The target is a single-stranded DNA-binding protein from Chloroflexota, or possibly one domain of it. Proteins of this family coat exposed DNA strands during replication and repair. The site is a largely hydrophobic patch on its beta strands, bordered by lysines, neighboring loops and the start of the chain.

Target sequence: MAVNKFYGIGNLGKDPEIKFLEGGNSVCKFSIAITEKWTKDGEKQERTEWVNIEAWGKLAELAAEYLKKGSKCFVEGKLKTDKYQKEGQDHYMTKVVAHTIQFLDKKEGGQGQESPGGLAPADDCPF

Starting design, a 71-residue minibinder: SHFEPMTPEELEQWIREFIIGSLIITYLFGQEMLDAFEKGDLDDVRVFSNGFMNVMRARLADLEEVLEVNQ

This is the structural model for those sequences.
Amino acid sequence: MAVNKFYGIGNLGKDPEIKFLEGGNSVCKFSIAITEKWTKDGEKQERTEWVNIEAWGKLAELAAEYLKKGSKCFVEGKLKTDKYQKEGQDHYMTKVVAHTIQFLDKKEGGQGQESPGGLAPADDCPF
Amino acid sequence: SHFEPMTPEELEQWIREFIIGSLIITYLFGQEMLDAFEKGDLDDVRVFSNGFMNVMRARLADLEEVLEVNQ
Repeated sequence: MAVNKFYGIGNLGKDPEIKFLEGGNSVCKFSIAITEKWTKDGEKQERTEWVNIEAWGKLAELAAEYLKKGSKCFVEGKLKTDKYQKEGQDHYMTKVVAHTIQFLDKKEGGQGQESPGGLAPADDCPF
Repeated sequence: SHFEPMTPEELEQWIREFIIGSLIITYLFGQEMLDAFEKGDLDDVRVFSNGFMNVMRARLADLEEVLEVNQ
């Protein structure tokens, strides 16, 4: 009975990247900056964490359509660490596989409905 | 998303995570709304409150499905 949940609100540092895969699935990758503020000994502190987000299927297509550099969004998902090889060395990247993305921009964005189930393991994900 | 029936232990854990997740989401959106309010940006207060309601509506739909399949 393990718990692996991520919740965050942040802004994109650059436009998302979408790829259309063999078999008709899609993946969208982007990063969000999450800024945390607190007070220590009467002084205000600030820290920014960059989080890699990966969305699949319909959610990926919505993310690529509606998000751009500077966009604000909420993300709910799970952490996943991928291992890859570069010049014979192991490298690791931790990302969030998004289950829900809510757009939080003024004007054209931020009011739309998000697809909550784009990467559900049993029903909607062909992988 | 699709939910399968759960054991009583699994259901209890799911409910605990649902409650805790709801509190975390409320805190996150609450902070954004308060920050927007302090800046005098009422349009952003509306954006964040609408976003919060959309997220909670989706979570309620999940809860209803879980309750239905575990009757």

The binder meets the site with two helices. From the first, Ile24, Ile25, Leu28 and Phe29 cover the target's Tyr7, Ile9, Phe74 and Leu104, while Glu32 forms a salt bridge with its Lys72. From the second, Val47, Phe48 and Val55 lie along a surface that includes the target's Phe74, Gln102 and Leu104. Nearby, the binder's Asp41 and Asp44 meet the target's Lys106.

All structures and binding outcomes here are computed predictions, and none comes from an experiment. Each step mutates the best design so far and is compared with it.

## Step 1: Gln13

What is the expected outcome of changing the binder's Gln13 to Phe? Probably improved binding. Gln13, on the first helix, only grazes the target's Met1 and Val3. Phe rests against both, and the binder's Glu10 now reaches Met1 too. An aromatic ring plausibly covers these greasy side chains better than a polar amide can. The mutation is carried forward.

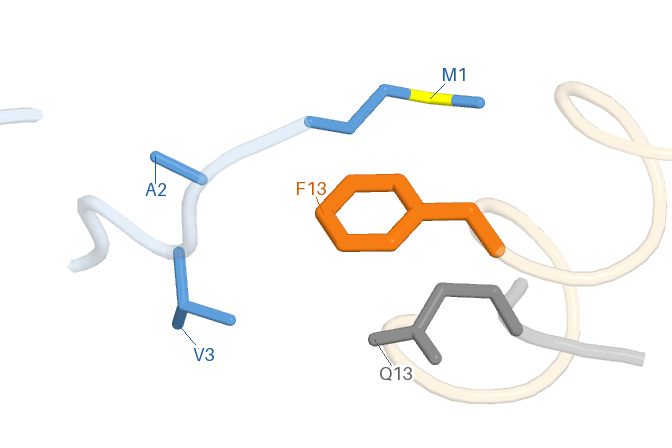
Gln13 to Phe beside the target's Met1, Ala2 and Val3, with the old side chain gray, the new one orange and target residues blue. The close-ups each come from a single predicted structure, whose polar contacts are dashed; the text goes by what most predictions agree on, which may be fewer bonds.

## Step 2: Ile25

Does Ile25 to Phe make this a better binder? No, it is predicted to make a far worse one. On the first helix, Ile25 touches both Tyr7 and Phe74 of the target, whereas Phe keeps only Phe74. The binder's Glu9 also loses contact with the target's Met1. Both side chains are hydrophobic, so the trouble is probably shape: a flat ring may not fit where a compact branch does.

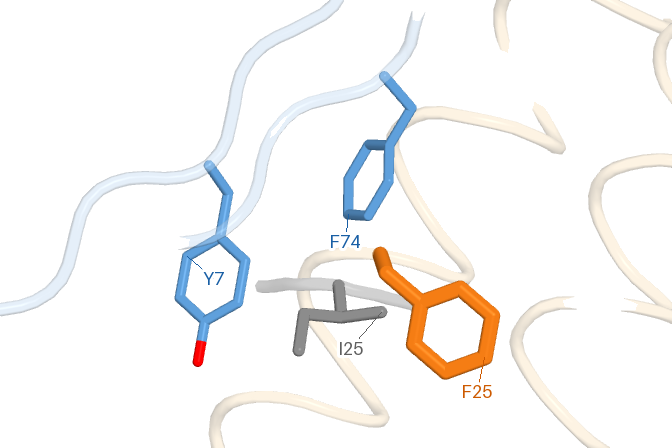
Ile25 to Phe, with the target's Tyr7 and Phe74.

## Step 3: Ile25 and Phe29

Would Ile25 to Gln with Phe29 to Leu give a stronger or a weaker candidate? Far weaker, the prediction suggests. The original pair covers the target's Tyr7, Ile9, Phe74 and Leu104, but the variant cannot be placed reliably on the target. A polar amide and a smaller side chain probably cover this patch poorly, though their effects cannot be separated.

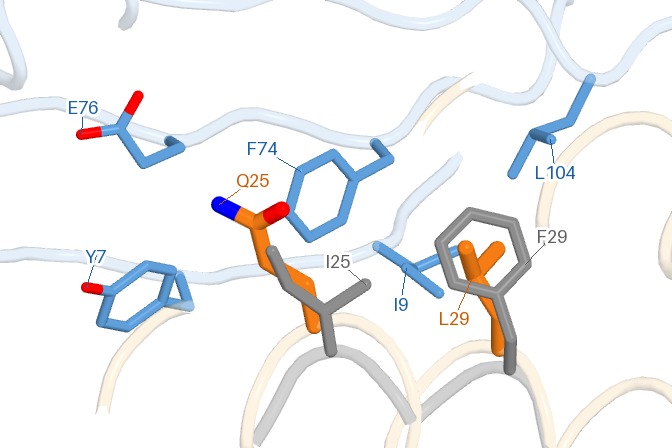
Ile25 to Gln and Phe29 to Leu, with the target's Tyr7, Ile9, Phe74, Glu76 and Leu104.

## Step 4: Phe13 and Asp44

Where does Phe13 to Glu with Asp44 to Glu belong: stronger binder, weaker binder or no change? Weaker binder, by prediction. Glu13 keeps the target's Met1 but loses Val3, and the binder's Glu9 also leaves Met1. On the second helix, Asp44 lies against the target's Lys106, while the longer Glu only brushes that lysine and Lys72. Either loosening could be responsible.

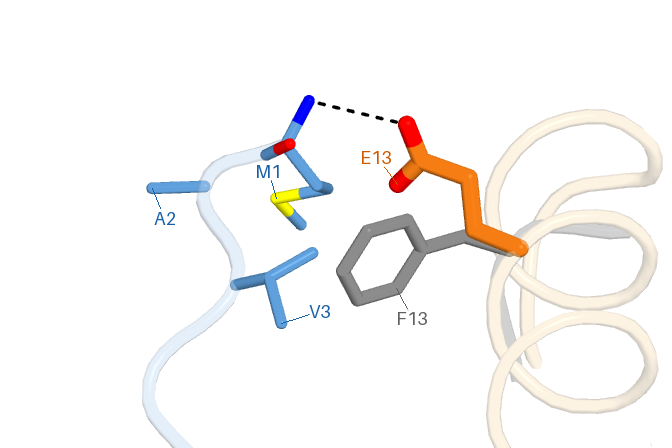
Phe13 to Glu, with the target's Met1, Ala2 and Val3.

## Step 5: Glu17 and Ile25

Is the variant with Glu17 to Gln and Ile25 to Val predicted to bind more weakly than the best design so far, or more strongly? More weakly, most likely. Gln17, on the first helix, still touches the target's Val3, and Val25 still touches its Tyr7 and Phe74, so the contacts offer no explanation. The lost charge or the slightly smaller hydrophobic side chain might matter.

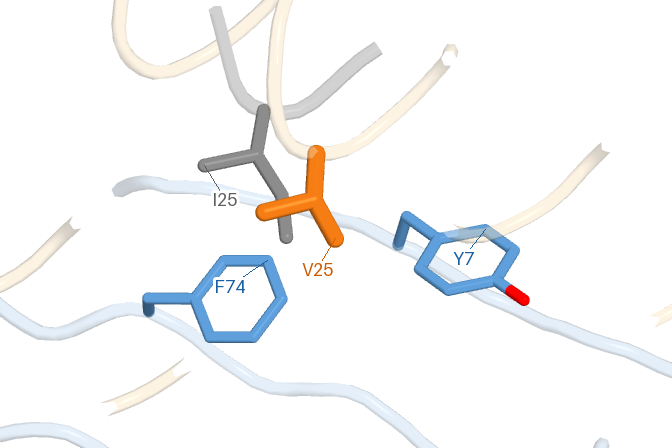
Ile25 to Val, with the target's Tyr7 and Phe74.

## Step 6: Phe13 and Thr26

What should we expect from Phe13 to Glu with Thr26 to Ser? Probably diminished binding. Glu13 again holds the target's Met1 without Val3, and the binder's Glu10 slips off Met1. Neither Thr nor Ser at position 26 makes lasting contact with the target. Suspicion falls on trading a ring for a charge beside hydrophobic residues, although Glu13 is not tested alone.

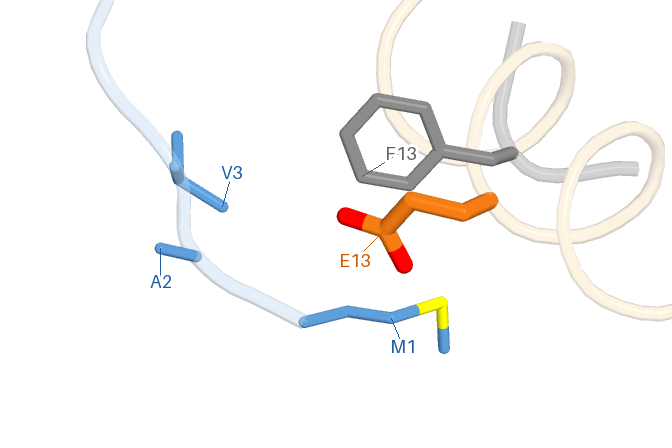
Phe13 to Glu near Met1, Ala2 and Val3 of the target.

## Step 7: Phe29

Is the binder better with Phe29 to Ile? No, it is predicted to be much worse. Phe29 spans the target's Ile9, Phe74 and Leu104, while Ile just skims Ile9. The binder's Leu28 picks up Ile9, but its Val55 loses the target's Phe74 and its Glu9 loses Met1. Hydrophobicity alone seems insufficient here, where the ring's reach ties several target residues together.

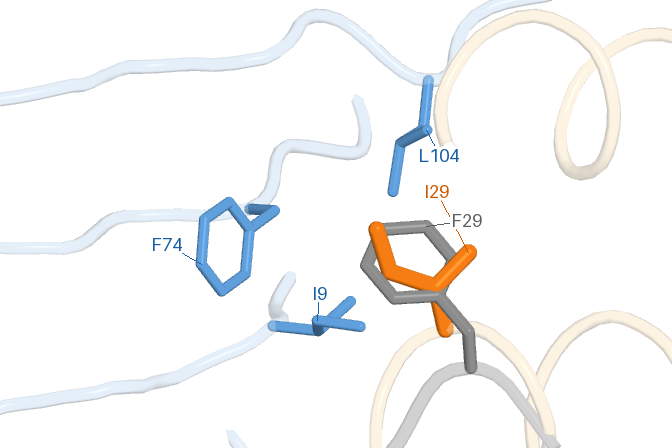
Phe29 to Ile, with the target's Ile9, Phe74 and Leu104.

## Step 8: Glu17

Would the Glu17 to Asp variant be a stronger or a weaker candidate? Neither; it seems equivalent in the prediction. Glu17 lies against the target's Val3, and the shorter Asp instead forms a salt bridge with its Lys5. The exchange may simply balance out, since a salt bridge near solvent often adds little. Glu17 stays.

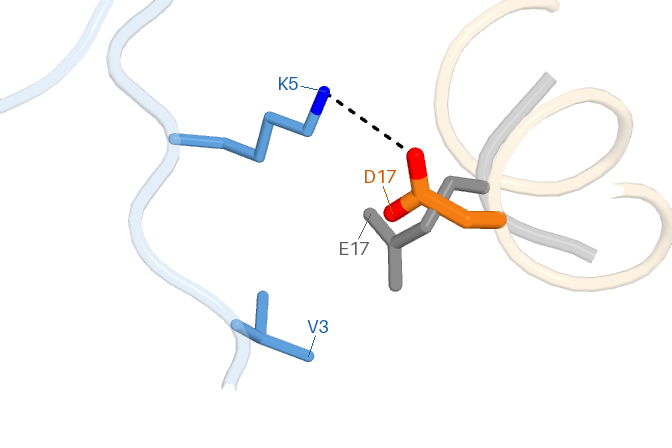
Glu17 to Asp, with the target's Val3 and Lys5.

## Step 9: Phe13 and Leu28

Is Phe13 to Ile with Leu28 to Ile predicted to give stronger binding, weaker binding or no change? Weaker predicted binding. Ile13 touches the target's Met1 but not Val3, and position 28 exchanges the target's Tyr7 for Ile9. The binder settles differently on the site, with its Glu9 and Glu10 both leaving Met1. Both replacements remain hydrophobic, which suggests that shape matters at one or both positions.

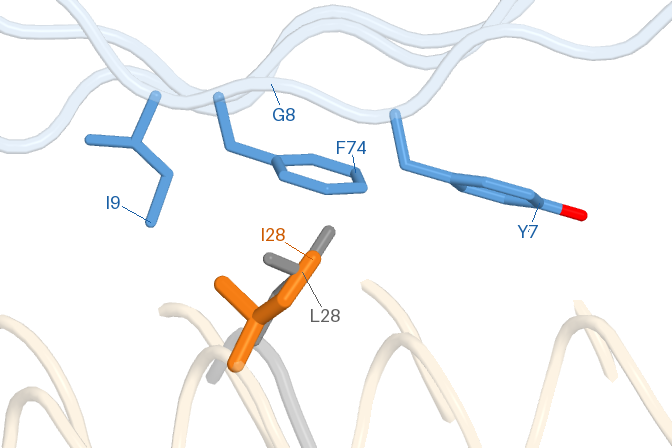
Leu28 to Ile, with the target's Tyr7, Gly8, Ile9 and Phe74.

## Step 10: Gly51

Would the Gly51 to Leu variant be expected to bind more weakly or more strongly than the best design so far? Much more weakly, most likely. Gly51, on the second helix, sits just within reach of the target's Gln102 and Leu104. With Leu, no dependable arrangement of the complex emerges. Having no side chain, glycine may allow a close approach that leucine blocks.

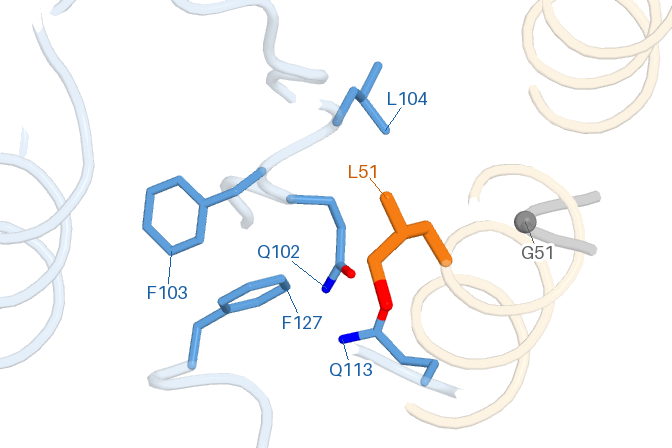
Gly51 to Leu, with the target's Gln102, Phe103, Leu104, Gln113 and Phe127.

## Step 11: Val55

What is the expected effect of Val55 to Ala? Probably a large drop in binding. One helical turn beyond Gly51, Val55 rests on the target's Phe74 and Gln102, while Ala retains only a faint touch on Gln102. The binder's Asp62 gains a hydrogen bond to the target's His99, and its Glu9 loses Met1. The new bond apparently cannot make up for the lost hydrophobic cover.

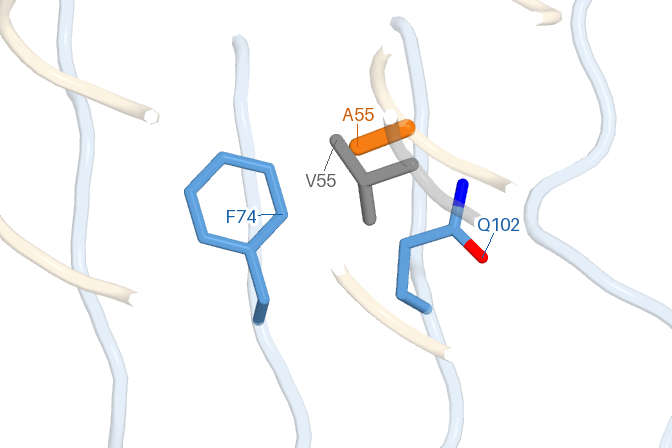
Val55 to Ala, with the target's Phe74 and Gln102.

## Step 12: Phe13

Does Phe13 to Ile, on its own, make a better binder? No, a worse one, as modelled. Ile keeps the target's Met1 and misses Val3, and the binder's Glu9 parts from Met1. This mutation is therefore unfavorable even without the Leu28 change of step 9. Gln, Glu and Ile all fail to settle against Val3, suggesting that Phe's advantage lies in covering Met1 and Val3 together.

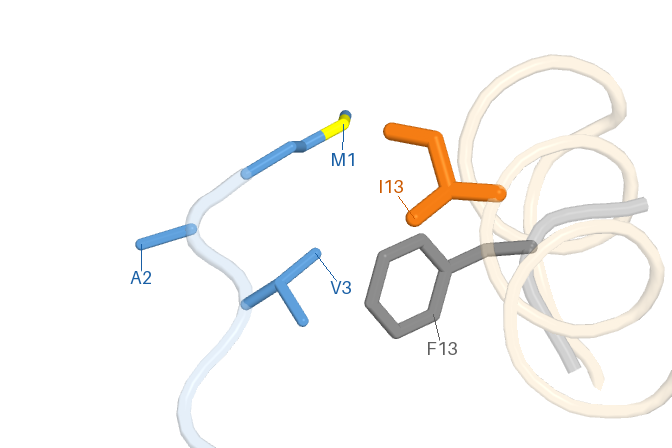
Phe13 to Ile, with the target's Met1, Ala2 and Val3.

## Step 13: Leu28

Would Leu28 to Tyr give a stronger or a weaker candidate? Far weaker, it seems from the model. Leu28 leans on the target's Tyr7, but the tyrosine replacing it finds no stable partner on the target. The binder's Asp62 again gains a hydrogen bond to the target's His99 without rescuing the design. As with Ile here, the Tyr7 contact disappears, so leucine's shape seems well matched to it.

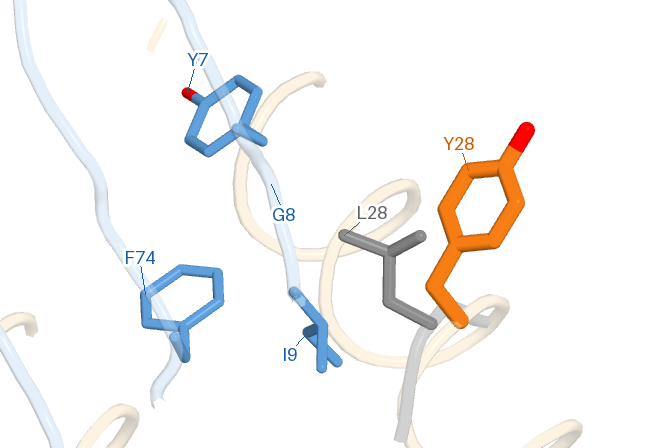
Leu28 to Tyr, with the target's Tyr7, Gly8, Ile9 and Phe74.

## Step 14: Asp43 and Ala58

Which bin suits Asp43 to Glu with Ala58 to Ser: stronger, weaker or no change? Stronger predicted binding. Both positions are on the second helix. Glu43 lies against the target's Lys106, as Asp did, and Ser58 lightly touches the target's Gly118, where Ala had no regular contact. A longer acid may suit the lysine, or a hydroxyl may suit the interface's edge, but these small differences do not settle the cause. Both mutations are carried forward.

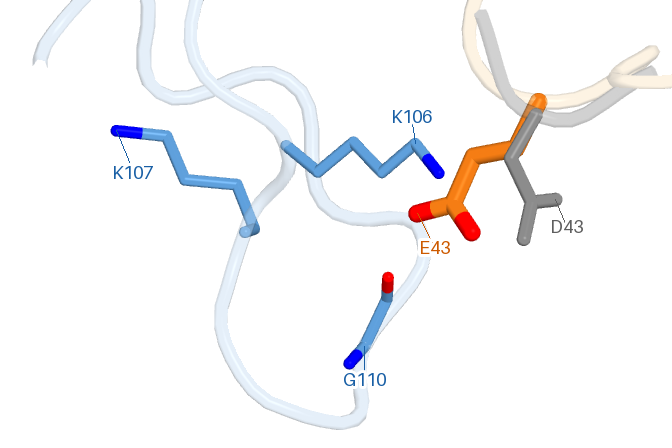
Asp43 to Glu, with the target's Lys106, Lys107 and Gly110.

## Step 15: Phe29 and Asp62

Is the variant with Phe29 to Asn and Asp62 to Asn predicted to bind more weakly or more strongly than the new best design so far? Far more weakly, most likely. Beforehand, Phe29 covers the target's Ile9, Phe74 and Leu104, while Asp62 only grazes its His99. Afterward, the binder's placement is uncertain. Given step 7, losing the ring is the likelier cause, though Asn62 may contribute.

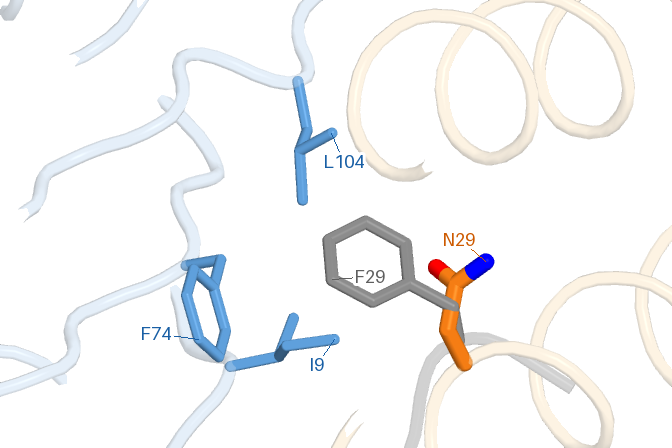
Phe29 to Asn, with the variant laid onto the earlier design's pose beside the target's Ile9, Phe74 and Leu104.

## Step 16: Glu32 and Gly51

What binding outcome is expected from Glu32 to Asp with Gly51 to Lys? Probably greatly diminished binding. Glu32 touches the target's Ile9 and pairs with its Lys72, while Gly51 sits near its Gln102 and Leu104. The variant has no trustworthy position on the target. Lys may crowd the interface as Leu seems to, and the shorter Asp might miss Lys72, but neither is tested separately.

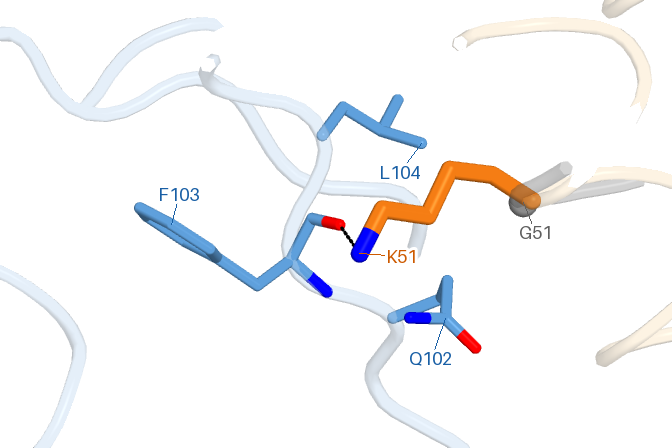
Gly51 to Lys, with the target's Gln102, Phe103 and Leu104.

## Step 17: Glu10 and Arg46

Does Glu10 to Phe with Arg46 to Leu improve the binder? No, the prediction is for a worse one. Phe10 keeps Glu10's contact with the target's Met1 and adds Phe127, while neither Arg nor Leu at position 46 engages the target consistently. The contacts do not account for the decline. Replacing charged residues with greasy ones may be unfavorable for the binder's own surface.

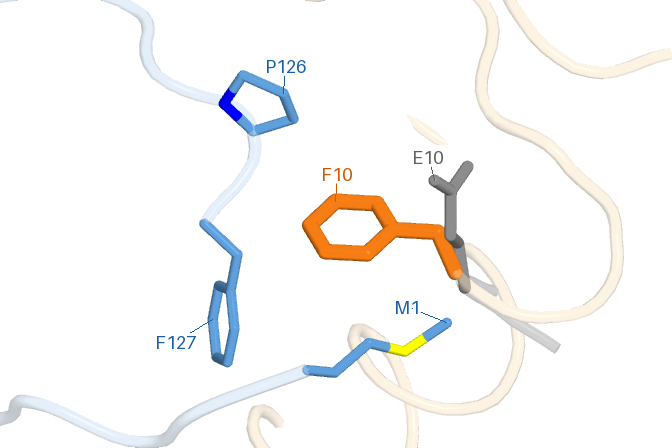
Glu10 to Phe, with the target's Met1, Pro126 and Phe127.

## Step 18: Gly51

Would the Gly51 to Ser variant be a stronger or a weaker candidate? Much weaker, the model suggests. Ser presses against the target's Gln102, where Gly only brushes Gln102 and Leu104, and the binder's Asp44 gains a salt bridge with the target's Lys106. Those gains do not explain the result. Taken with the Leu and Lys variants, it suggests there is little room for even a small side chain.

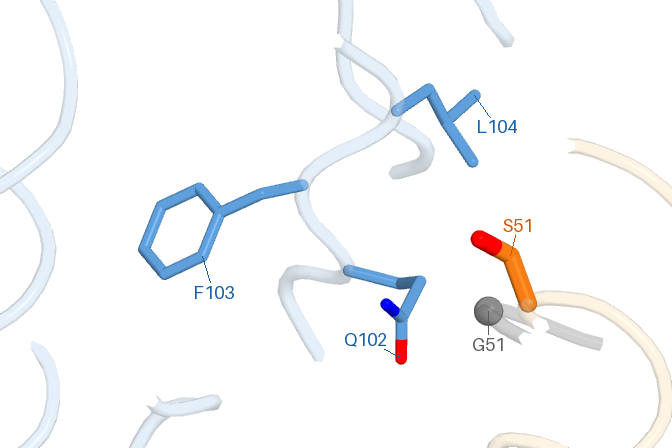
Gly51 to Ser, with the target's Gln102, Phe103 and Leu104.

## Step 19: Glu10 and Leu28

Does Glu10 to Tyr with Leu28 to Tyr count as stronger, weaker or unchanged? Far weaker in predicted binding. Tyr10 only skims the target's Met1, which Glu10 rests against. Tyr28 again gives up the target's Tyr7 without finding another partner, and the binder's Glu32 loses its salt bridge with the target's Lys72. Tyr28 alone is very costly in step 13, so it may explain much of this.

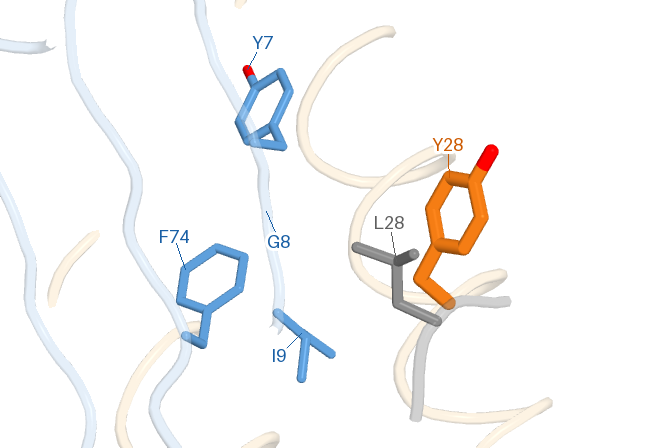
Leu28 to Tyr near Tyr7, Gly8, Ile9 and Phe74 of the target.

## The resulting design

The best design overall is that of step 14, carrying Gln13 to Phe, Asp43 to Glu and Ala58 to Ser. It is predicted to bind far better than the starting design, and its interface is modelled with confidence.

Final sequence: SHFEPMTPEELEFWIREFIIGSLIITYLFGQEMLDAFEKGDLEDVRVFSNGFMNVMRSRLADLEEVLEVNQ

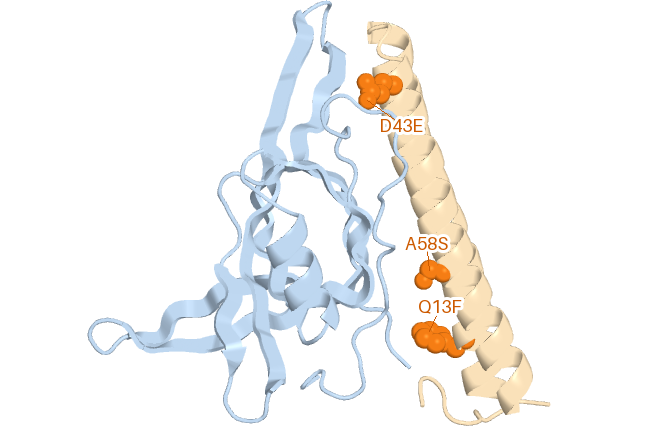
The whole final complex, with the target pale blue, the binder pale orange and the side chains that differ from the start as orange spheres.

So what does this target want from a binder? The predictions favor closely fitted hydrophobic side chains over its strands: the binder's Ile25 across the target's Tyr7 and Phe74, Leu28 against Tyr7, Phe29 across Ile9, Phe74 and Leu104, and Val55 against Phe74 and Gln102. The binder's Ile24, Val47 and Phe48 complete this surface, though no step tests them. Binder position 13 favors a ring broad enough to cover the target's Met1 and Val3, and position 51 favors glycine.

Around the rim, the favored design sets acids against lysines, with the binder's Glu32 by the target's Lys72 and its Asp41, Glu43 and Asp44 by Lys106. Glu43 and Ser58 are supported only as a pair, and position 17 accepts Glu or Asp.

The predictions argue against a larger ring at binder position 25 or 28, a smaller or polar side chain at 13 or 29, trimming Val55, and adding a side chain at 51. They favor preserving the hydrophobic fit over gaining a hydrogen bond or salt bridge at the edge.